Researcher: What is the target?

Modeller: A DUF2087 domain-containing protein from Rothia, possibly just one domain of it. The site spans a helix, the loop after it and a nearby pair of strands.

Researcher: Our binder is an antibody Fv, numbered sequentially along each chain.

Target: MMDNVQNILPVIAALANGESREMYAKVIVQDVPKTPNYRDRKLLARLEAVRLIEKSEDGLWQVTEVFSDYLSLLKSAKNQVTDDVERFLVKGRVHTWPSRAQDKNALLRWILQKSIPASEQFSEREVNERIRRYTDDPALVRRYGVDHGILERDPATQIYRRI

Starting design: VH: QVQLQQSGPELVRPGASVKMSCKASGYTSRNLAIHWVKQRPGQALEWIGMIGSAFKFDTLNQKFRGKATLNVDKSSNTAYMQLSSLTSEDSAVYYCARRLQGVLYWGQGTTLTVSS VL: DIQMTQSPASLSASVGETVTITCRASENIKKQLTWYQQKQGKSPQLLVYNADQLEEGVPSRFSGSGSGTQFSLKINSLQPEDFGGYFCQHHENGRVTFGGGTKLEVK

Predicted starting complex, target first:
């Protein structure tokens, strides 16, 4: 069933294969031969196994709504994470850190995402100032970011960037 | 089987635009792919382009860029083609055709006459 | 873009004769070629798909052959209803290319 965002990985893997992707394009434009050869049948079976395509009642190959389904799952997961994390904020700031590790890690990642834009470089002071909008302990969040590969620090210059 | 019903004949003035329709019926698949083809009297067929309802994409023959615009309404299984800036060279029969398993199944054609 | 060259453009023949129409592709198209008949004032009708597969209901006097770049449509023992237009078609990547057509006329 399509109840976990991780189930998209086999779909992506199938389309990463050039021959499978070309066969998928043929399904889209209705160019699949009436009598596919052995190789075509293998490619079609691979696409069907990951639910990229299906047979209609008339026995014809057609695309599925699998991408719309996964897009809905991704939107729901994003909204759920945002809503869950924000329950730990009082007037937009961390008052008491969550005791559950999963919740604490989610809040730390949320603060980093809100504070440090991708593709920009910041001094340690600038990183601390941005994080301080959300907590009186910016070092905790900054160290977590470095330890978990969210931030990269140059030890010679003390310059941070988000990965 | 799948049947294509095209809109009726059109008589228009030069410089105007016209919009033709092509309705697919008897169809159970959710992927509609409609091709449009031009044929002037006594002349060869010219492929105009194709529009697909899966992922809402179209492909046009370069000759018809700026002349033809293709649309599809998935809920009614109807494809549309609009022709703009009409001249006498646009007077032709226009066919829609559905591709299925590598072959085209043709509508009855729409006759367009561009006359002063 | 692949070009399809169809010949002859015009052909005169008598009832009972055997005729052959050819299409040449500018590059290898394997068997991705379709033949249609078009009578005057009518929509095209499918005759042969995949170069050599006869569509259901099409008389057995029609046959297609070829692969790669050279293709033929053969009509054995012409009947009065066989006079009209014929053309080949290739498709690839959502695009379609037609041959120039052949007008088959009664002599």
């Amino acid at each position: 069933m399509m109840d976990n965002v991780q189930n998209i990985l086999p779909v992506i893997a199938a389309l990463a294969n050039g021959e499978s992707r070309e066969m998928y394009a043929k399904v889209i434009v209705q160019d699949v031969p009436k009598t596919p050869n052995y190789r075509d049948r293998k490619l079609l079976a691979r696409l069907e196994a990951v639910r990229l395509i299906e047979k209609s009642e008339d026995g014809l190959w057609q695309v599925t709504e699998v991408f719309s389904d996964y897009l809905s799952l991704l939107k729901s997961a994003k909204n759920q994470v945002t809503d869950d994390v924000e329950r730990f904020l009082v007037k937009g700031r961390v008052h008491t850190w969550p005791s559950r590790a999963q919740d604490k890690n989610a809040l730390l990642r949320w603060i980093l995402q809100k504070s440090i834009p991708a593709s920009e470089q910041f001094s340690e002071r600038e990183v601390n100032e941005r994080i301080r909008r959300y907590t009186d302990d910016p070092a905790l969040v900054r160290r977590y970011g470095v330890d978990h590969g969210i931030l990269e620090r140059d030890p010679a210059t003390q310059i941070y960037r988000r990965i | 089987q799948v049947q294509l019903q095209q809109s009726g004949p059109e008589l228009v003035r030069p410089g105007a635009s016209v919009k033709m329709s092509c309705k697919a019926s008897g169809y159970t698949s959710r992927n509609l792919a409609i091709h449009w083809v031009k044929q002037r009297p006594g002349q060869a067929l010219e492929w105009i382009g194709m529009i697909g309802s899966a992922f809402k994409f179209d492909t046009l023959n370069q000759k018809f860029r700026g002349k033809a615009t293709l649309n599809v309404d998935k809920s009614s299984n109807t494809a549309y083609m609009q022709l703009s800036s009409l001249t006498s060279e646009d007077s032709a029969v226009y066919y829609c055709a559905r591709r299925l398993q590598g072959v085209l199944y043709w509508g009855q054609g729409t006759t367009l006459t561009v006359s002063s | 873009d692949i070009q399809m060259t169809q010949s002859p453009a015009s052909l005169s023949a008598s009832v009972g004769e055997t005729v052959t129409i050819t299409c040449r592709a500018s590059e290898n198209i394997k068997k991705q070629l379709t033949w249609y008949q078009q009578k005057q004032g009518k929509s095209p009708q499918l005759l042969v798909y995949n170069a050599d597969q006869l569509e259901e209901g099409v008389p057995s006097r029609f046959s297609g052959s070829g692969s790669g770049t050279q293709f033929s449509l053969k009509i054995n023992s012409l009947q009065p209803e066989d006079f009209g237009g014929y053309f080949c078609q290739h498709h690839e990547n959502g695009r379609v290319t037609f041959g120039g057509g052949t007008k088959l006329e009664v002599k």

Modeller: All the structures and binding effects we discuss are computed, not measured. Each mutant is compared with the reference, the best design so far.

Researcher: Heavy Gln101, in CDR-H3, rests against target Lys34 and Leu60. Is Gln101Leu predicted to bind more strongly?

Modeller: No, far more weakly. No reliable bound arrangement emerges. Beside a charged lysine, a polar amide may fit better than pure hydrocarbon.

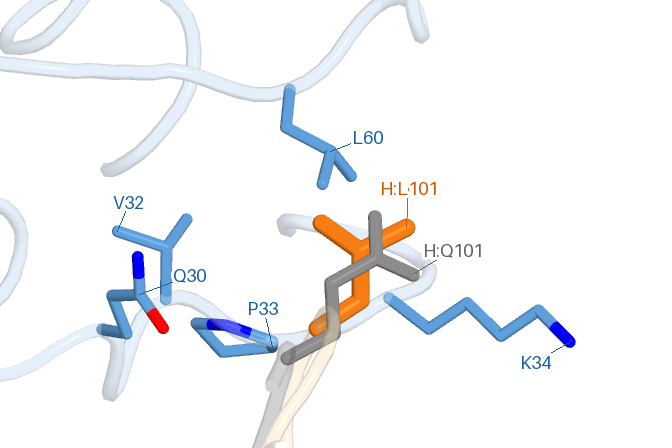
Heavy Gln101Leu near target Lys34 and Leu60, with the old side chain gray, the new one orange and target residues blue. These views use one predicted model apiece and draw its polar contacts as dashes; only those that persist from model to model count as bonds in the text.

Researcher: Heavy Asn31, in CDR-H1, touches target Gln62 and Val63 and hydrogen-bonds to the latter's backbone. What impact should Asn31Gln have?

Modeller: Negligible, by prediction. The longer amide also reaches the backbone of target Val27 and Ile28, but to no net benefit, so Asn stays.

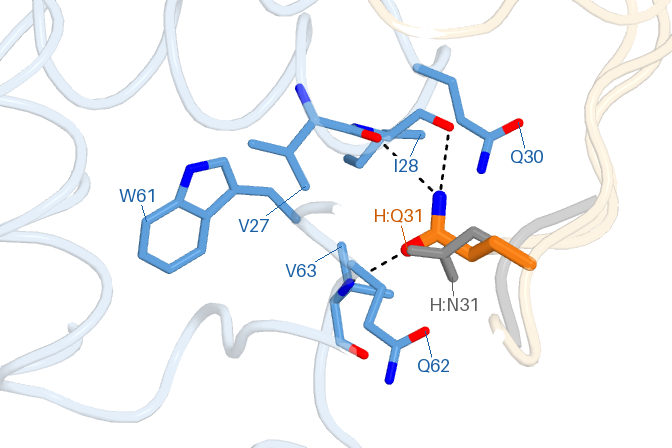
Heavy Asn31Gln with target Val27, Ile28, Gln62 and Val63.

Researcher: Heavy Leu100, in CDR-H3, lies against target Leu60. Which way does predicted affinity move with Leu100Ile?

Modeller: Upward, making this the reference. Ile keeps that contact, and heavy Thr28 now meets target Asp58. Branching nearer the backbone may steady the loop.

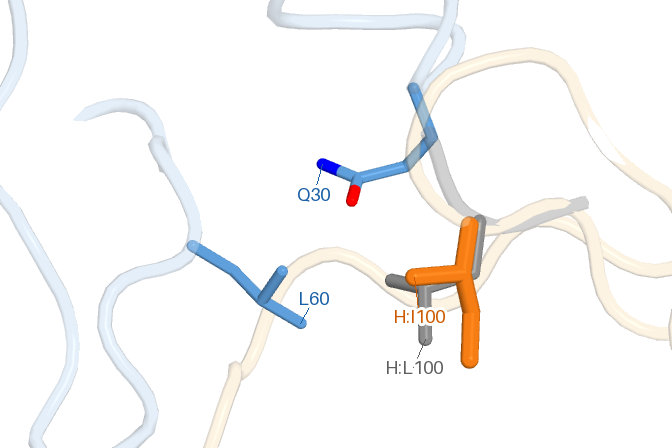
Heavy Leu100Ile with target Gln30 and Leu60.

Researcher: Light Glu55, in CDR-L2, forms a salt bridge with target Lys34. Is Glu55Asn a stronger binder in the model?

Modeller: No, weaker. Asn makes no lasting contact, and heavy Thr28 loses its packing on target Asp58. Removing the charge opposite the lysine probably explains the drop.

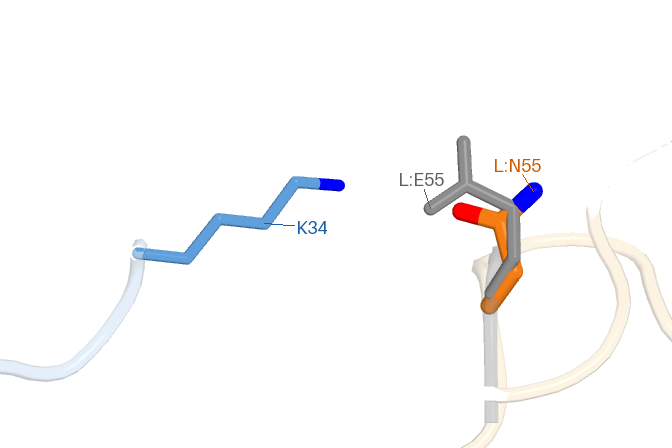
Light Glu55Asn with target Lys34.

Researcher: Light Gly94, in CDR-L3, grazes target Val29 and Asp31. How would you describe the predicted impact of Gly94Pro?

Modeller: Strongly negative, with no dependable docking. Proline restricts the backbone and lacks an amide hydrogen, so it may distort this loop.

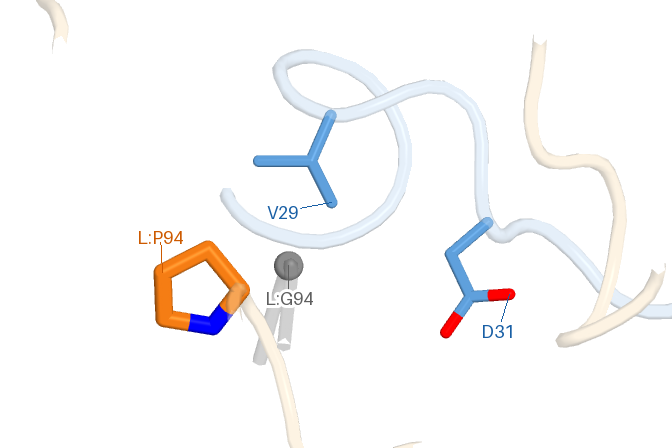
Light Gly94Pro with target Val29 and Asp31.

Researcher: Heavy Asn31 still contacts target Gln62 and the Val63 backbone. With heavy Ile100 in place, where does Asn31Gln take computed affinity?

Modeller: Upward, and it joins the reference. Gln again bonds to the backbone of target Val27, Ile28 and Val63, while heavy Arg30 lets go of target Gln62 and Val63. Gln's own contacts match the earlier mutant's, so they don't explain the difference; the background seems to matter.

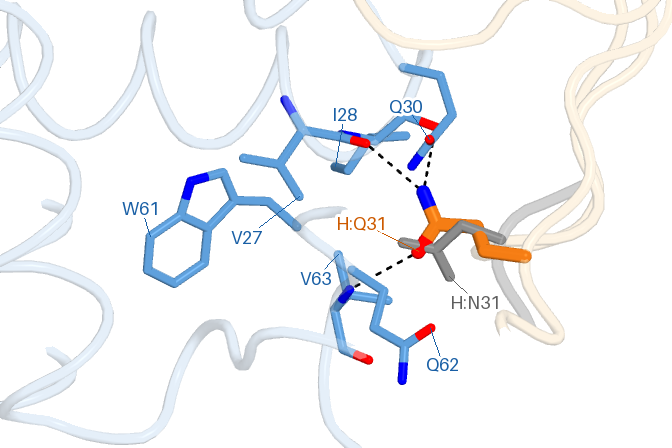
Heavy Asn31Gln with target Val27, Ile28, Gln62 and Val63.

Researcher: Heavy Phe55, in CDR-H2, sits against target Tyr24 and Ile28. Is Phe55His expected to bind more tightly?

Modeller: No, much more weakly. His hydrogen-bonds to Tyr24 and still touches Ile28, but heavy Gln31 loses its bonds to target Val27 and Ile28. This helix face apparently prefers a nonpolar ring.

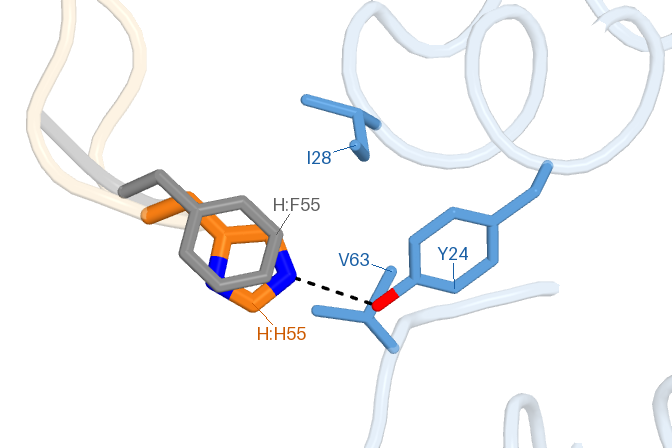
Heavy Phe55His with target Tyr24, Ile28 and Val63.

Researcher: Light Tyr49, in the framework, only brushes target Lys34. What is the modelled effect of Tyr49Asn?

Modeller: Strongly negative. Asn has no stable contact, and heavy Thr28, Gln31 and Arg99 all lose interactions. Such scattered losses suggest that the ring supports the binding loops.

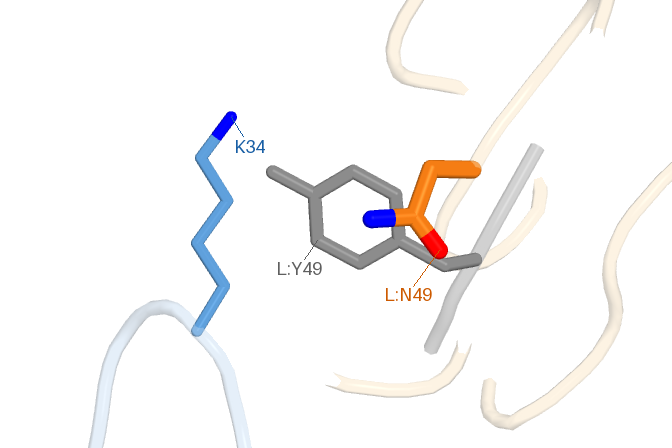
Light Tyr49Asn with target Lys34.

Researcher: Heavy Phe57, in CDR-H2, covers target Ile28 and Val29. Which direction does predicted affinity take with Phe57Trp?

Modeller: Sharply downward. Trp touches the same residues, and light Gly94 even gains a backbone hydrogen bond to target Asp31. The contacts don't explain the loss, though the larger ring may fit poorly.

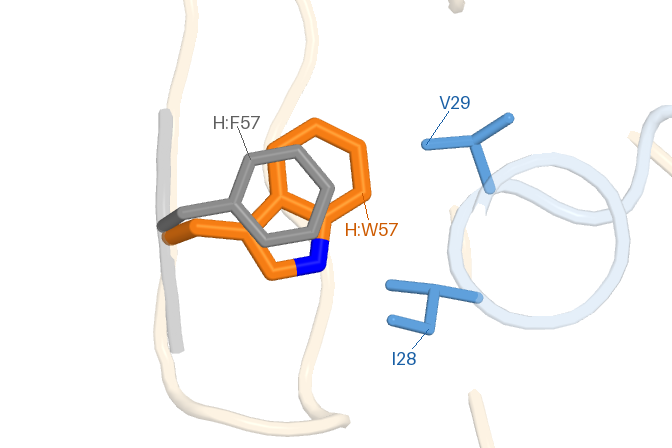
Heavy Phe57Trp with target Ile28 and Val29.

Researcher: Heavy Tyr27, in CDR-H1, just reaches target Asp58. Does Tyr27Leu come out as a stronger binder?

Modeller: No, it is predicted weaker. Leu loses that touch, heavy Thr28 loses its backbone bond to target Asp58, and light His91 leaves target Asp31. Gains by heavy Arg30 and Gln101 don't compensate. Tyrosine may help position the loop.

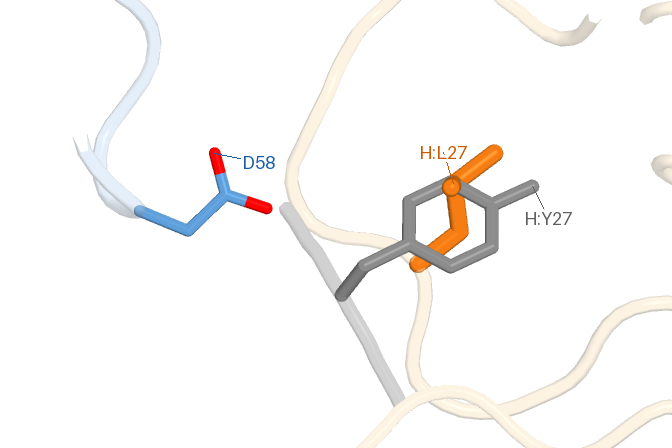
Heavy Tyr27Leu with target Asp58.

Researcher: What impact is expected from heavy Tyr27Phe, at that same light contact with target Asp58?

Modeller: Negative, most likely. Phe still skims Asp58, but light His91 again leaves target Asp31. A ring alone seems insufficient, pointing to the hydroxyl that both replacements lack.

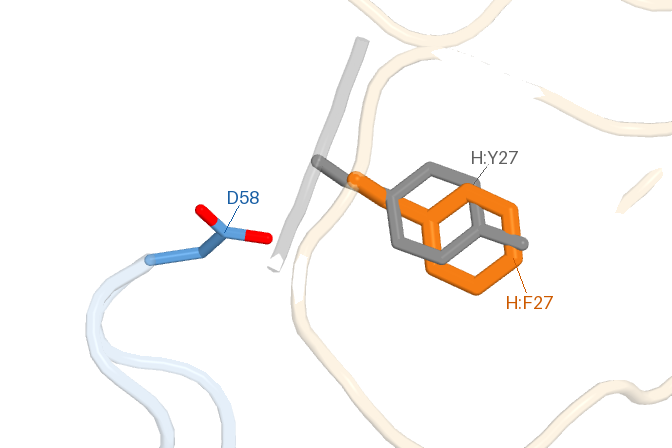
Heavy Tyr27Phe with target Asp58.

Researcher: Heavy Ile100 leans on target Leu60. Which way does modelled affinity go with Ile100Ser?

Modeller: Steeply downward. Ser hardly reaches target Gln30 and Leu60, and heavy Thr28 and Gln31 lose hydrogen bonds. Leu60 probably needs a substantial hydrophobic partner, which both Leu and Ile supply.

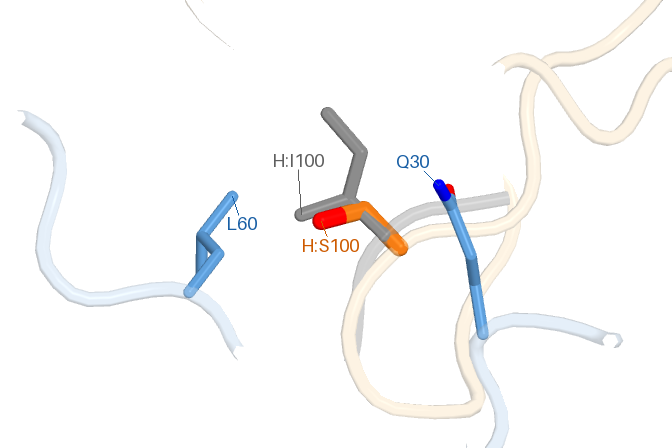
Heavy Ile100Ser with target Gln30 and Leu60.

Researcher: Heavy Arg99, in CDR-H3, lies along target Gln30 and forms a salt bridge with target Asp31. Is Arg99Ile predicted to be stronger?

Modeller: No, far weaker. Ile only grazes target Val29 and Gln30. The salt bridge goes, as does the backbone bond between heavy Gly102 and target Gln30. This polar loop likely needs arginine's reach and charge.

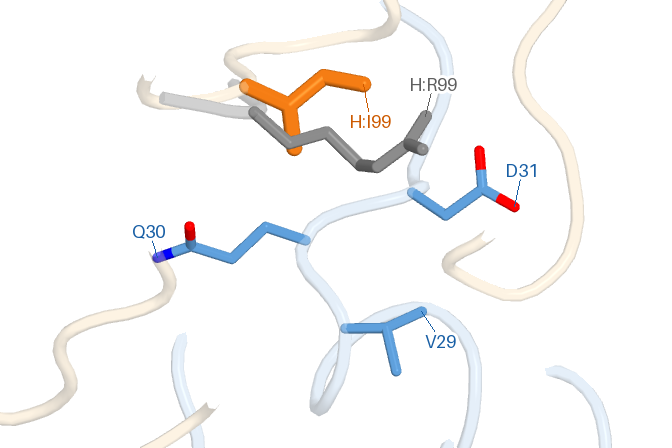
Heavy Arg99Ile with target Val29, Gln30 and Asp31.

Researcher: Heavy Gln31 touches target Gln62 and bonds to the backbone of Val27, Ile28 and Val63. How would you describe Gln31Leu's predicted effect?

Modeller: Severely negative; no trustworthy complex results. Unlike Asn or Gln, leucine has no side-chain hydrogen bonds to offer, and may leave target backbone groups buried without partners.

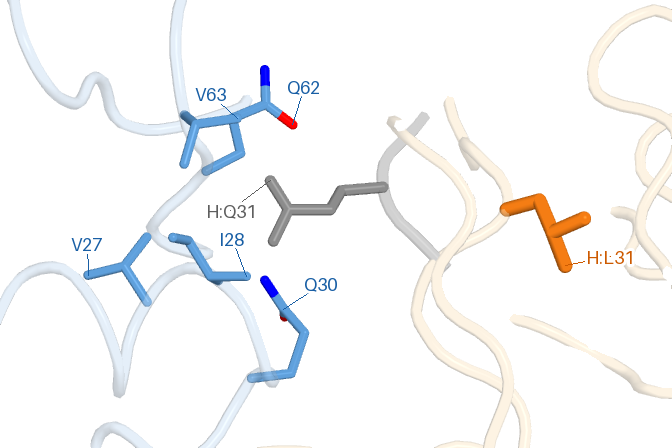
Heavy Gln31Leu, laid onto the earlier design's pose, with target Val27, Ile28, Gln62 and Val63.

Researcher: Heavy Gly52, in CDR-H2, has no consistent target contact. Where does computed affinity move with Gly52Ala?

Modeller: Upward, giving a new reference. The methyl meets target Ile28, as heavy Ala54 now does, and heavy Ala33 reaches target Val29. Heavy Phe57 leaves Ile28, and heavy Gln31 gives up its bonds to target Val27 and Ile28 while packing against Val63. Snugger nonpolar packing probably outweighs those losses.

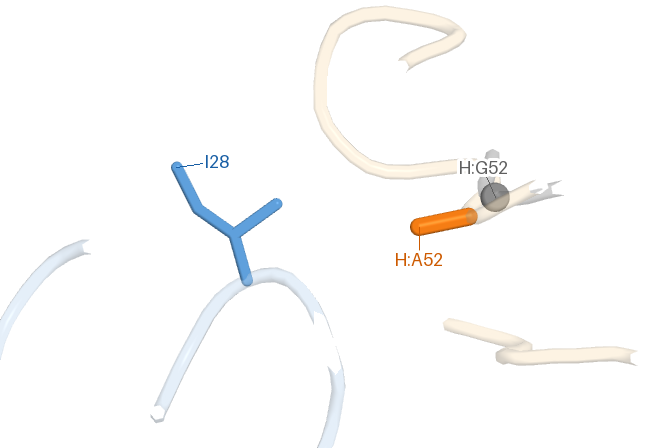
Heavy Gly52Ala with target Ile28.

Researcher: Heavy Arg99 still contacts target Gln30 and pairs with target Asp31. Should Arg99Trp bind more strongly than this reference?

Modeller: No, the prediction is weaker. Trp packs against Gln30 and hydrogen-bonds to its backbone but, like Ile, cannot replace the salt bridge, the likely cause. Heavy Thr28 also loses its bonds to target Asp58, and heavy Ala33 leaves target Val29.

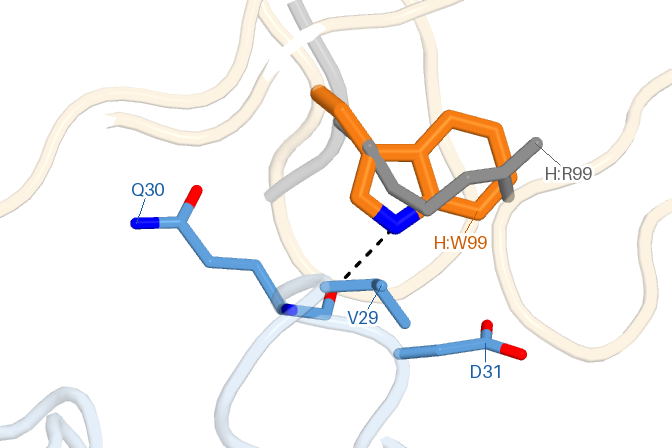
Heavy Arg99Trp with target Val29, Gln30 and Asp31.

Researcher: Which design is best overall?

Modeller: Heavy Asn31Gln/Gly52Ala/Leu100Ile, with the light chain unchanged. It is predicted to bind far better than the start, with a confidently modelled interface.

Final design: VH: QVQLQQSGPELVRPGASVKMSCKASGYTSRQLAIHWVKQRPGQALEWIGMIASAFKFDTLNQKFRGKATLNVDKSSNTAYMQLSSLTSEDSAVYYCARRIQGVLYWGQGTTLTVSS VL: DIQMTQSPASLSASVGETVTITCRASENIKKQLTWYQQKQGKSPQLLVYNADQLEEGVPSRFSGSGSGTQFSLKINSLQPEDFGGYFCQHHENGRVTFGGGTKLEVK

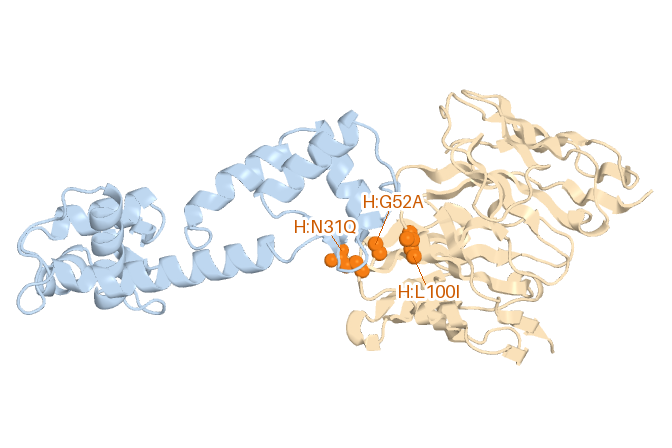
The final complex, with the target pale blue, the binder pale orange and side chains that differ from the start as orange spheres.

Researcher: So what does this target want from a binder?

Modeller: The predictions favor an interface carried mainly by the heavy chain. Target Tyr24, Ile28 and Val29 suit closely fitted nonpolar groups: phenylalanines at heavy 55 and 57, and a methyl at heavy 52. Target Leu60 suits a branched hydrophobe at heavy 100, with Ile the best tried.

The polar parts favor arginine at heavy 99 opposite target Asp31, an amide at heavy 31 for the target Val63 backbone, glutamine at heavy 101 beside target Lys34, and tyrosine at heavy 27 near target Asp58. On the light chain, they favor keeping Tyr49, Glu55 and Gly94, although these are not among the main final contacts.

The predictions argue against removing those charges, swapping the amides for leucine, making the nonpolar contacts polar, enlarging heavy Phe57 or putting proline at light 94. An extra hydrogen bond alone is no assurance of better predicted binding.